# Mutations in a minibinder against UPF0102 protein DCR42_03315

The starting design is a 65-residue minibinder that lays its first helix across UPF0102 protein DCR42_03315, from Flavobacteriia. A short binder strand pairs with a target strand, and a second helix reaches the target's C-terminal region. All structures and binding effects described here are predicted rather than measured.

Target sequence: MAEHNLFGKEAEAKAKAYLLNKGYALLEQNYRAGRAEVDLLMQKKEKLICIEVKARSTDFFGTPQQFISSKKIKLLVEAVNHYLEENQMDLEVRFDVIAITIQGQNWKLKHLKNAFYAWE

Starting design: QISPERWELIAQAMDILTDELLSNPDDPNRVLLGPDGKPLEPDDDDENSTEEAQRRGREILDALQ

Co-folded model of the target and the binder:
């Protein structure tokens, strides 16, 4: 129980550090708008980047499901639109997924840029 | 103009892809991170691995239709 919470929090921290190292600017962490929560809101150039972090440890059985439903996508879109309106920003929005796998002490990351719109 | 039915398929494809990525830690296109979250080796921008993952996601989406 507590180890799975620690994995999620540490995975978000690793994703944030990775993106900062790649030149992304952090705008919000765990941004809440209504019923939605965005793991990381970042900016790179003229794009607002909405990031969902997914993590799994190969050392632990029964990791909770971390599915992205169409309902969650709708809530994320609503949260991002609220952020843009609240801050009077006119930026193109990109949705990314960062998948982190923990195997022992090894943290491996995959950054999926433009995860939703590239498949339309 | 993405229909509600299309959005459901995209969501399903995304879930399948992310489950594949989370279940296969030995994928050579992953970035190994140090304790500070920085890559442990000099990394190229991972545009090729992003394109590969997007191609896989499209394959999954096409198979759902």
């Amino acid at each position: 129980m507590a180890e799975h919470n620690l994995f999620g929090k540490e995975a978000e921290a690793k994703a944030k550090a990775y993106l900062l190292n790649k030149g992304y600017a952090l705008l919000e962490q765990n941004y809440r708008a209504g019923r939605a929560e965005v793991d990381l809101l970042m900016q790179k150039k003229e794009k607002l980047i909405c990031i969902e972090v997914k993590a799994r440890s190969t050392d632990f059985f029964g990791t909770p499901q971390q599915f992205i439903s169409s309902k969650k996508i709708k809530l994320l879109v609503e949260a991002v639109n609220h952020y843009l309106e609240e801050n009077q920003m006119d930026l193109e929005v990109r949705f990314d997924v960062i998948a982190i796998t923990i195997q022992g002490q090894n943290w491996k990351l995959k950054h999926l840029k433009n995860a939703f719109y590239a498949w339309e | 103009q993405i229909s509600p039915e299309r959005w459901e398929l995209i969501a399903q494809a995304m879930d399948i892809l992310t489950d594949e990525l989370l279940s296969n830690p030995d994928d050579p296109n992953r970035v190994l991170l140090g304790p500070d979250g920085k890559p442990l080796e000099p990394d190229d921008d991972d545009e090729n691995s992003t394109e590969e993952a997007q191609r896989r996601g499209r394959e999954i989406l096409d198979a759902l239709q």

Each variant is compared with the reference, the best design up to that point. Mutations are always in the binder.

## Histidine in place of Leu21

Leu21, in the first helix, rests against target Lys110 and Leu112. Predicted affinity is lower with histidine, and the starting design remains the reference. No reliable binding mode emerges; a polar ring may suit this site less well than an aliphatic side chain.

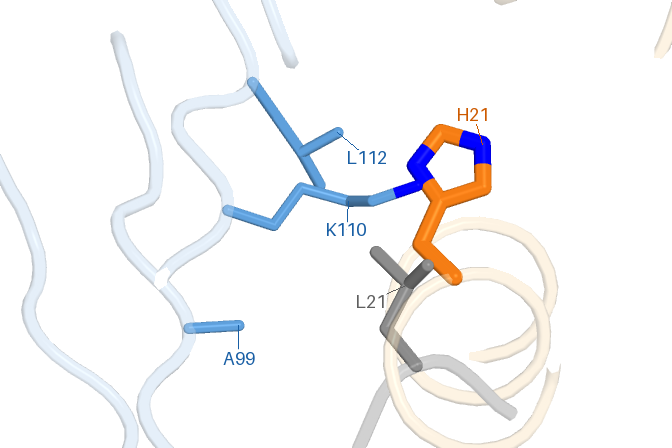
Histidine in place of Leu21 near target Ala99, Lys110 and Leu112, with the old side chain gray, the new one orange and target residues blue. The close-ups each come from a single predicted structure, whose polar contacts are dashed; the text follows the consensus of the predictions, so the two can differ.

## Histidine in place of Ala11, methionine in place of Ala13, tyrosine in place of Lys38

In the first helix, Ala11 touches target Ser69 and Ser70, and Ala13 touches target Trp119; loop residue Lys38 meets target Asn21. The variant suffers a large predicted loss and is discarded. Its placement is uncertain. Enlarging the alanines could cause crowding, but no single mutation can be blamed.

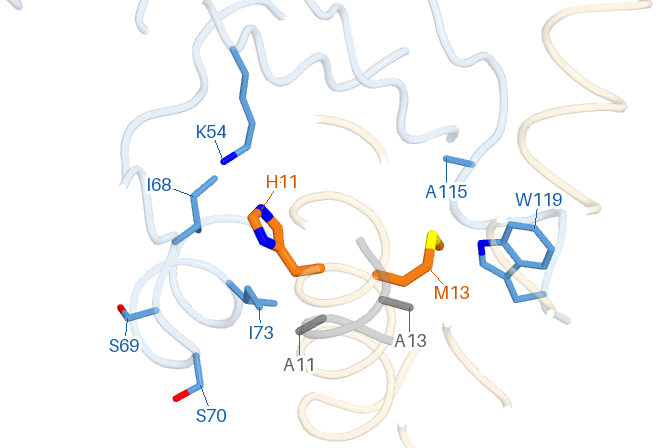
Histidine in place of Ala11 and methionine in place of Ala13, with target residues including Ser69, Ser70 and Trp119.

## Isoleucine in place of Arg6

Arg6, early in the first helix, hydrogen-bonds to the backbone of target Trp119 and Glu120. Isoleucine lowers predicted affinity and is not kept. The complex cannot be modelled with confidence, plausibly because a hydrocarbon side chain cannot supply those bonds.

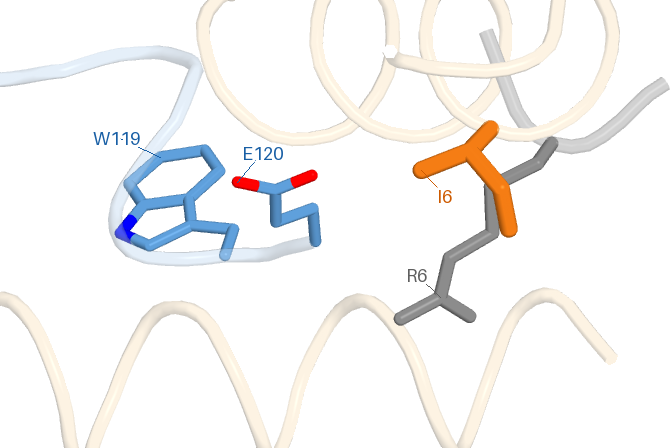
Isoleucine in place of Arg6 near target Trp119 and Glu120, with the variant laid onto the earlier pose.

## Alanine in place of Arg30

Just before the binder strand, Arg30 hydrogen-bonds to target Thr101 and lies against target Lys108. Alanine brings a predicted gain, and this variant becomes the reference. Ala30 contacts target Lys110 instead. Removing a positive charge from beside the target's lysines may outweigh the lost hydrogen bond.

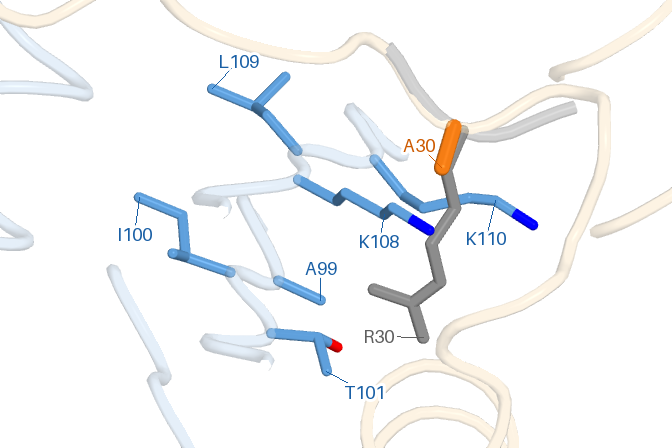
Alanine in place of Arg30 near target Thr101, Lys108 and Lys110.

## Phenylalanine in place of Leu22

Leu22, late in the first helix, contacts target Lys54, Ala55, Arg56 and Ala99, and its backbone bonds to target Thr101. Predicted affinity is much lower, so the reference stands. Phe22 keeps the side-chain contacts, but binder Asp15 and Ser23 lose hydrogen bonds to target Phe67 and Arg56, respectively. With these neighbours, the ring may fit only by displacing the helix.

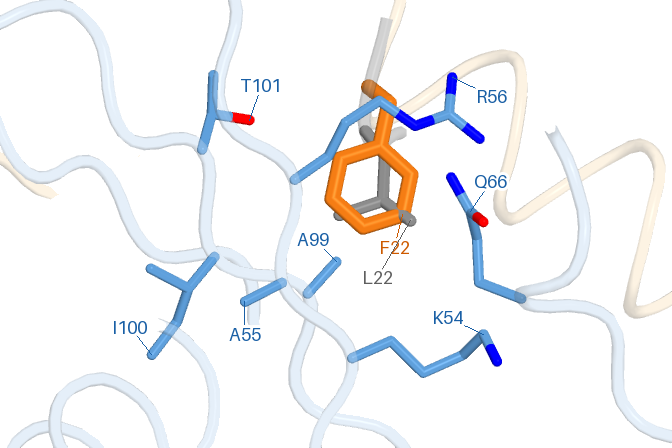
Phenylalanine in place of Leu22 among target Lys54, Ala55, Arg56 and Ala99.

## Lysine in place of Leu61

Leu61, in the second helix, only grazes target Trp119. A large predicted loss follows, and lysine is dropped. Lys61 lies more fully against the tryptophan, while binder Arg6 loses its bond to that residue's backbone. The charge may disturb nonpolar packing between the binder's helices.

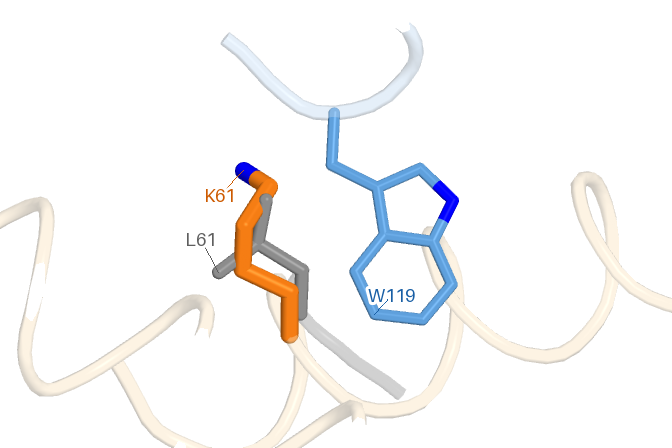
Lysine in place of Leu61 beside target Trp119.

## Leucine in place of Ala11

Ala11 sits against target Ser69 and Ser70. With leucine, predicted affinity is lower and the reference is unchanged. The binder shifts, bringing Leu11 to target Ile73 and Leu76 and breaking the hydrogen bond from binder Glu8 to target Ser70. The original arrangement probably leaves room only for a small side chain.

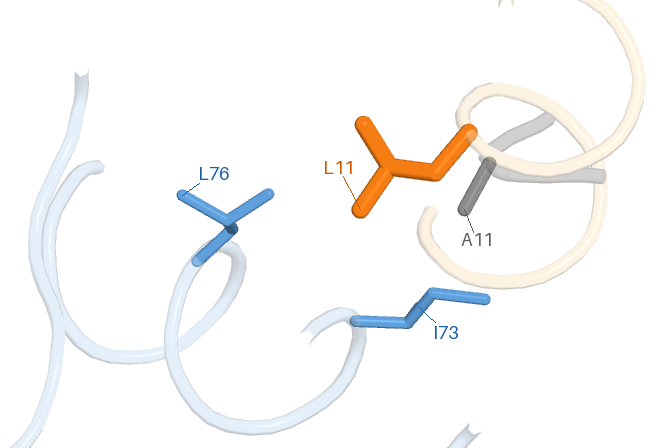
Leucine in place of Ala11 near target Ile73 and Leu76, with the old binder laid onto the new pose.

## Alanine in place of Leu22

Leu22 fills the site formed by target Lys54, Ala55, Arg56 and Ala99. Shortening it gives a large predicted loss, and leucine stays. No dependable complex is obtained, suggesting that a methyl group leaves too much of this site empty.

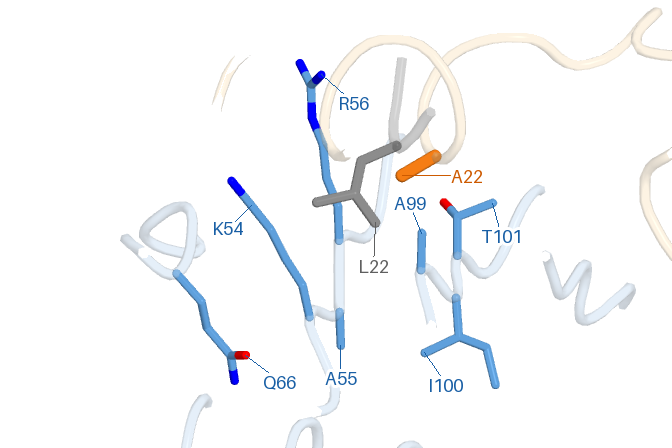
Alanine in place of Leu22 among target Lys54, Ala55, Arg56 and Ala99.

## Histidine in place of Glu8, methionine in place of Ile10, phenylalanine in place of Gly37

In the first helix, Glu8 hydrogen-bonds to target Ser70, and Ile10 brushes target Phe116 and Trp119. Loop residue Gly37 skims target Lys14, Ala17 and Tyr18. Together the mutations lower predicted affinity, and none is retained. Met10 and Phe37 make fuller contact, but His8 loses the hydrogen bond. Their individual effects cannot be separated.

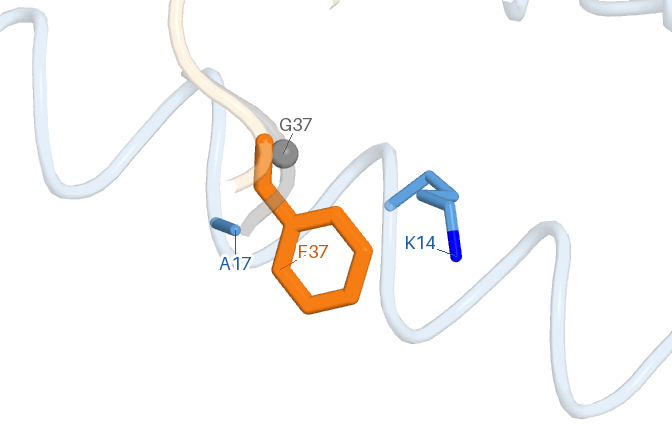
Phenylalanine in place of Gly37 beside target Lys14 and Ala17.

## Serine in place of Asp15

Midway along the first helix, Asp15 touches target Phe67 and hydrogen-bonds to the backbone there and at target Ile68. Predicted affinity is essentially unchanged, so the reference keeps aspartate. Ser15 preserves these bonds and contacts target Gln66, suggesting that hydrogen bonding matters more here than charge.

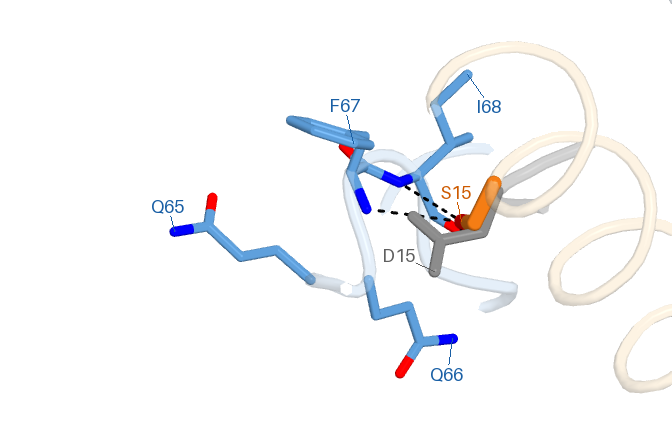
Serine in place of Asp15 along target Gln65, Gln66, Phe67 and Ile68.

## Leucine in place of Thr18

Thr18, one helical turn further on, touches target Lys54. Predicted affinity is higher with leucine, which is carried forward. Leu18 reaches target Ile68 and Val97, a nonpolar patch that the shorter, polar threonine probably covers poorly. Elsewhere, binder Asp46 gains a salt bridge to target Lys113.

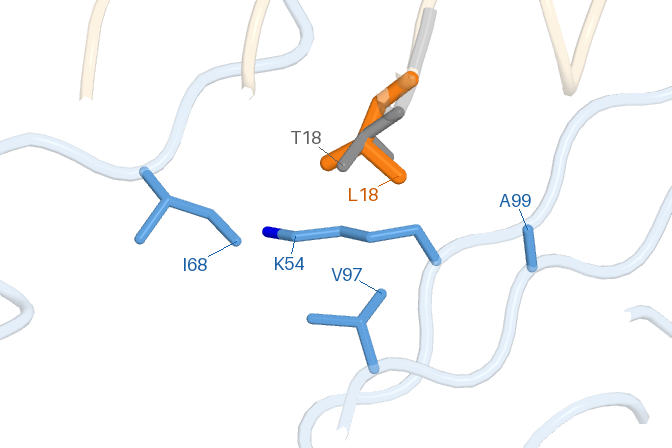
Leucine in place of Thr18 near target Lys54, Ile68, Val97 and Ala99.

## Histidine in place of Gln54

Gln54, in the second helix, rests on target Ala118. This variant shows a predicted gain and becomes the reference. His54 keeps that contact, adds target Leu112, and hydrogen-bonds to target Trp119 and the backbone of target Lys113. A ring able both to pack and to hydrogen-bond seems suited to this mixed surface.

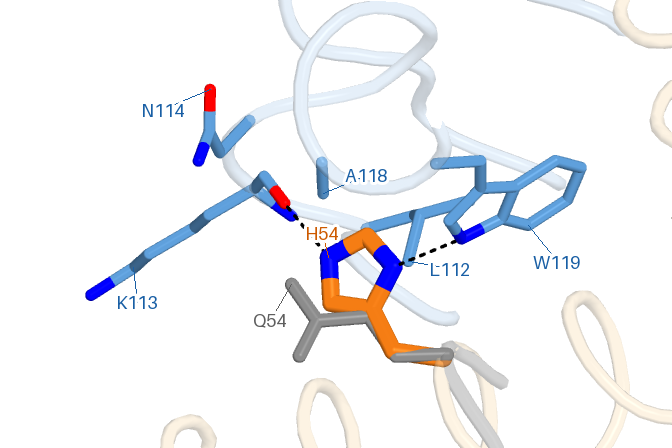
Histidine in place of Gln54 among target Leu112, Lys113, Ala118 and Trp119.

## Asparagine in place of Asp27

Asp27, in the loop after the first helix, forms a salt bridge with target Lys110. Predicted affinity is far lower, and aspartate is retained. Asn27 loses the bridge and only brushes target Lys108. Because the side chains are similar in size, the missing charge is the likely cause.

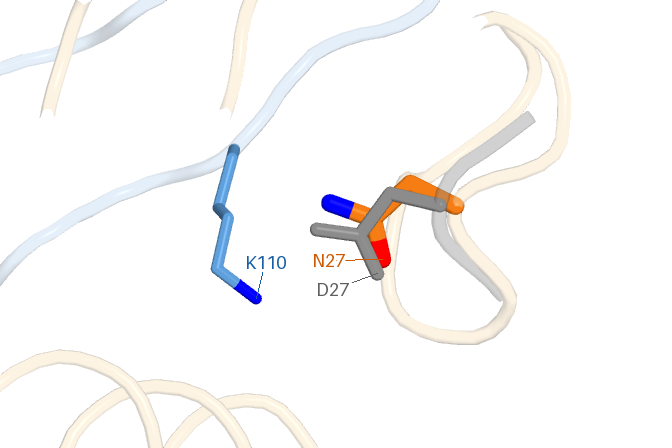
Asparagine in place of Asp27 near target Lys110.

## Leucine in place of Gly37

Gly37 makes faint contact with target Lys14, Ala17 and Tyr18. The result is a large predicted loss, leaving the reference as it was. Leu37 presses against target Lys14 and Ala17, while binder Pro25 loses contact with target Thr58 and Gln103. The loop may need glycine's flexibility or small size, consistent with the earlier Phe37 variant.

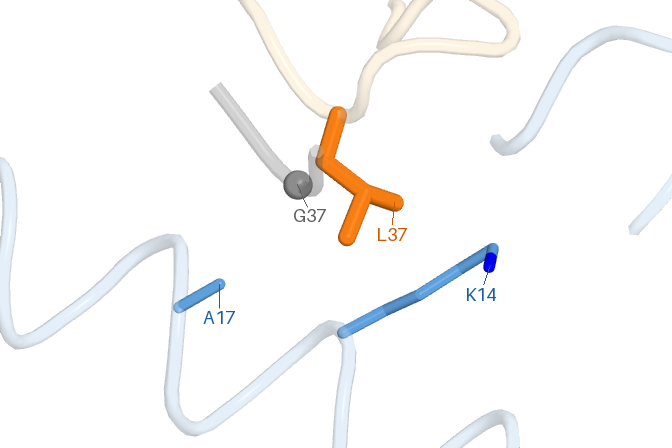
Leucine in place of Gly37 beside target Lys14 and Ala17.

## Proline in place of Ala13

Ala13 lies against target Trp119 from the middle of the first helix. Proline sharply lowers predicted affinity and is set aside. The binder has no well-defined placement. Proline lacks the amide hydrogen needed for helical bonding and probably distorts the helix.

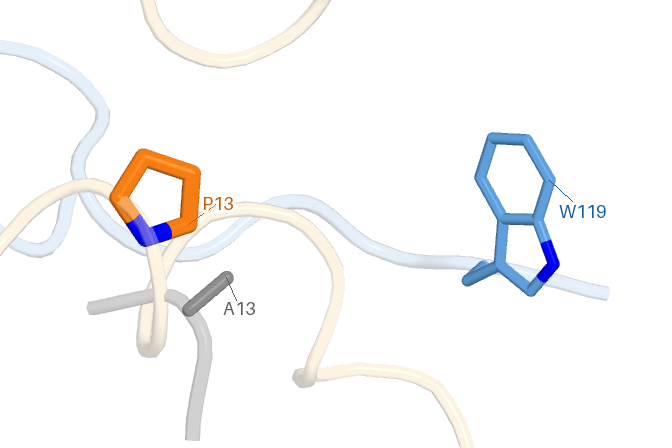
Proline in place of Ala13 beside target Trp119.

## Serine in place of Asp15, isoleucine in place of Leu21, phenylalanine in place of Leu22

Asp15 bonds to the backbone of target Phe67 and Ile68, and Leu21 contacts target Lys110. Leu22 touches target Lys54, Ala55, Arg56, Phe67, Ala99 and Ile100. The combination gives a predicted gain and becomes the reference. Ser15 keeps the backbone bonds, Ile21 stays against the lysine, and Phe22 extends its packing to target Thr101. Binder Glu52 gains a salt bridge to target Lys110, although His54 loses its bond to target Trp119.

Separately, in earlier backgrounds, Ser15 is neutral and Phe22 gives a large predicted loss. Changed neighbours, including Leu18 and Ile21, may now accommodate the ring, but no mutation can be credited individually.

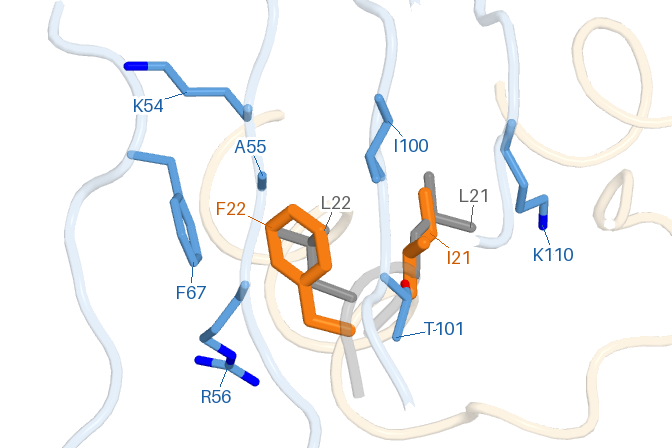
Phenylalanine in place of Leu22 and isoleucine in place of Leu21, near target Lys54, Arg56, Phe67, Thr101 and Lys110.

## What the predictions favor

The best design overall carries Ser15, Leu18, Ile21, Phe22, Ala30 and His54. Its predicted affinity is much higher than that of the starting design, and its interface is modelled with confidence.

Final design: QISPERWELIAQAMSILLDEIFSNPDDPNAVLLGPDGKPLEPDDDDENSTEEAHRRGREILDALQ

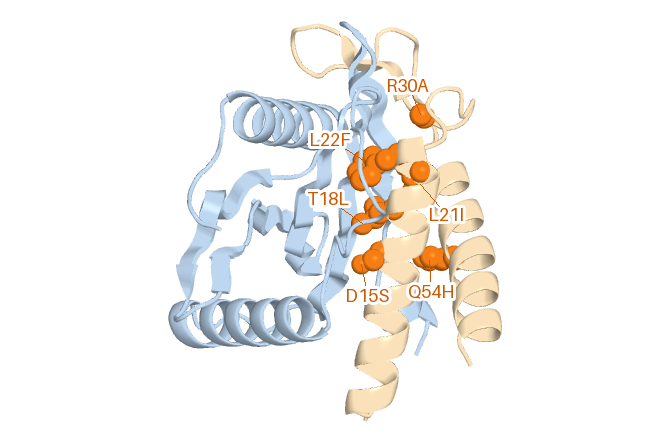
The final complex, with the target pale blue, the binder pale orange and side chains that differ from the start as orange spheres.

The predictions favor an unbroken first helix with a nonpolar face: leucine at binder position 18 against target Ile68 and Val97, an aliphatic residue at 21, and a sizeable hydrophobe at 22, where phenylalanine depends on its surroundings. Binder Met14 and the strand pairing through Val31 and Leu33 persist in the final design, though they are not varied.

Around this core, the models prefer hydrogen bonds to the target backbone from binder Arg6, aspartate or serine at 15, and His54. Near target Lys110, they favor a negative charge at binder position 27 and alanine over arginine at 30. Changes to avoid in the binder are added bulk at 11 or 37, proline at 13, histidine at 21, alanine at 22 and lysine at 61.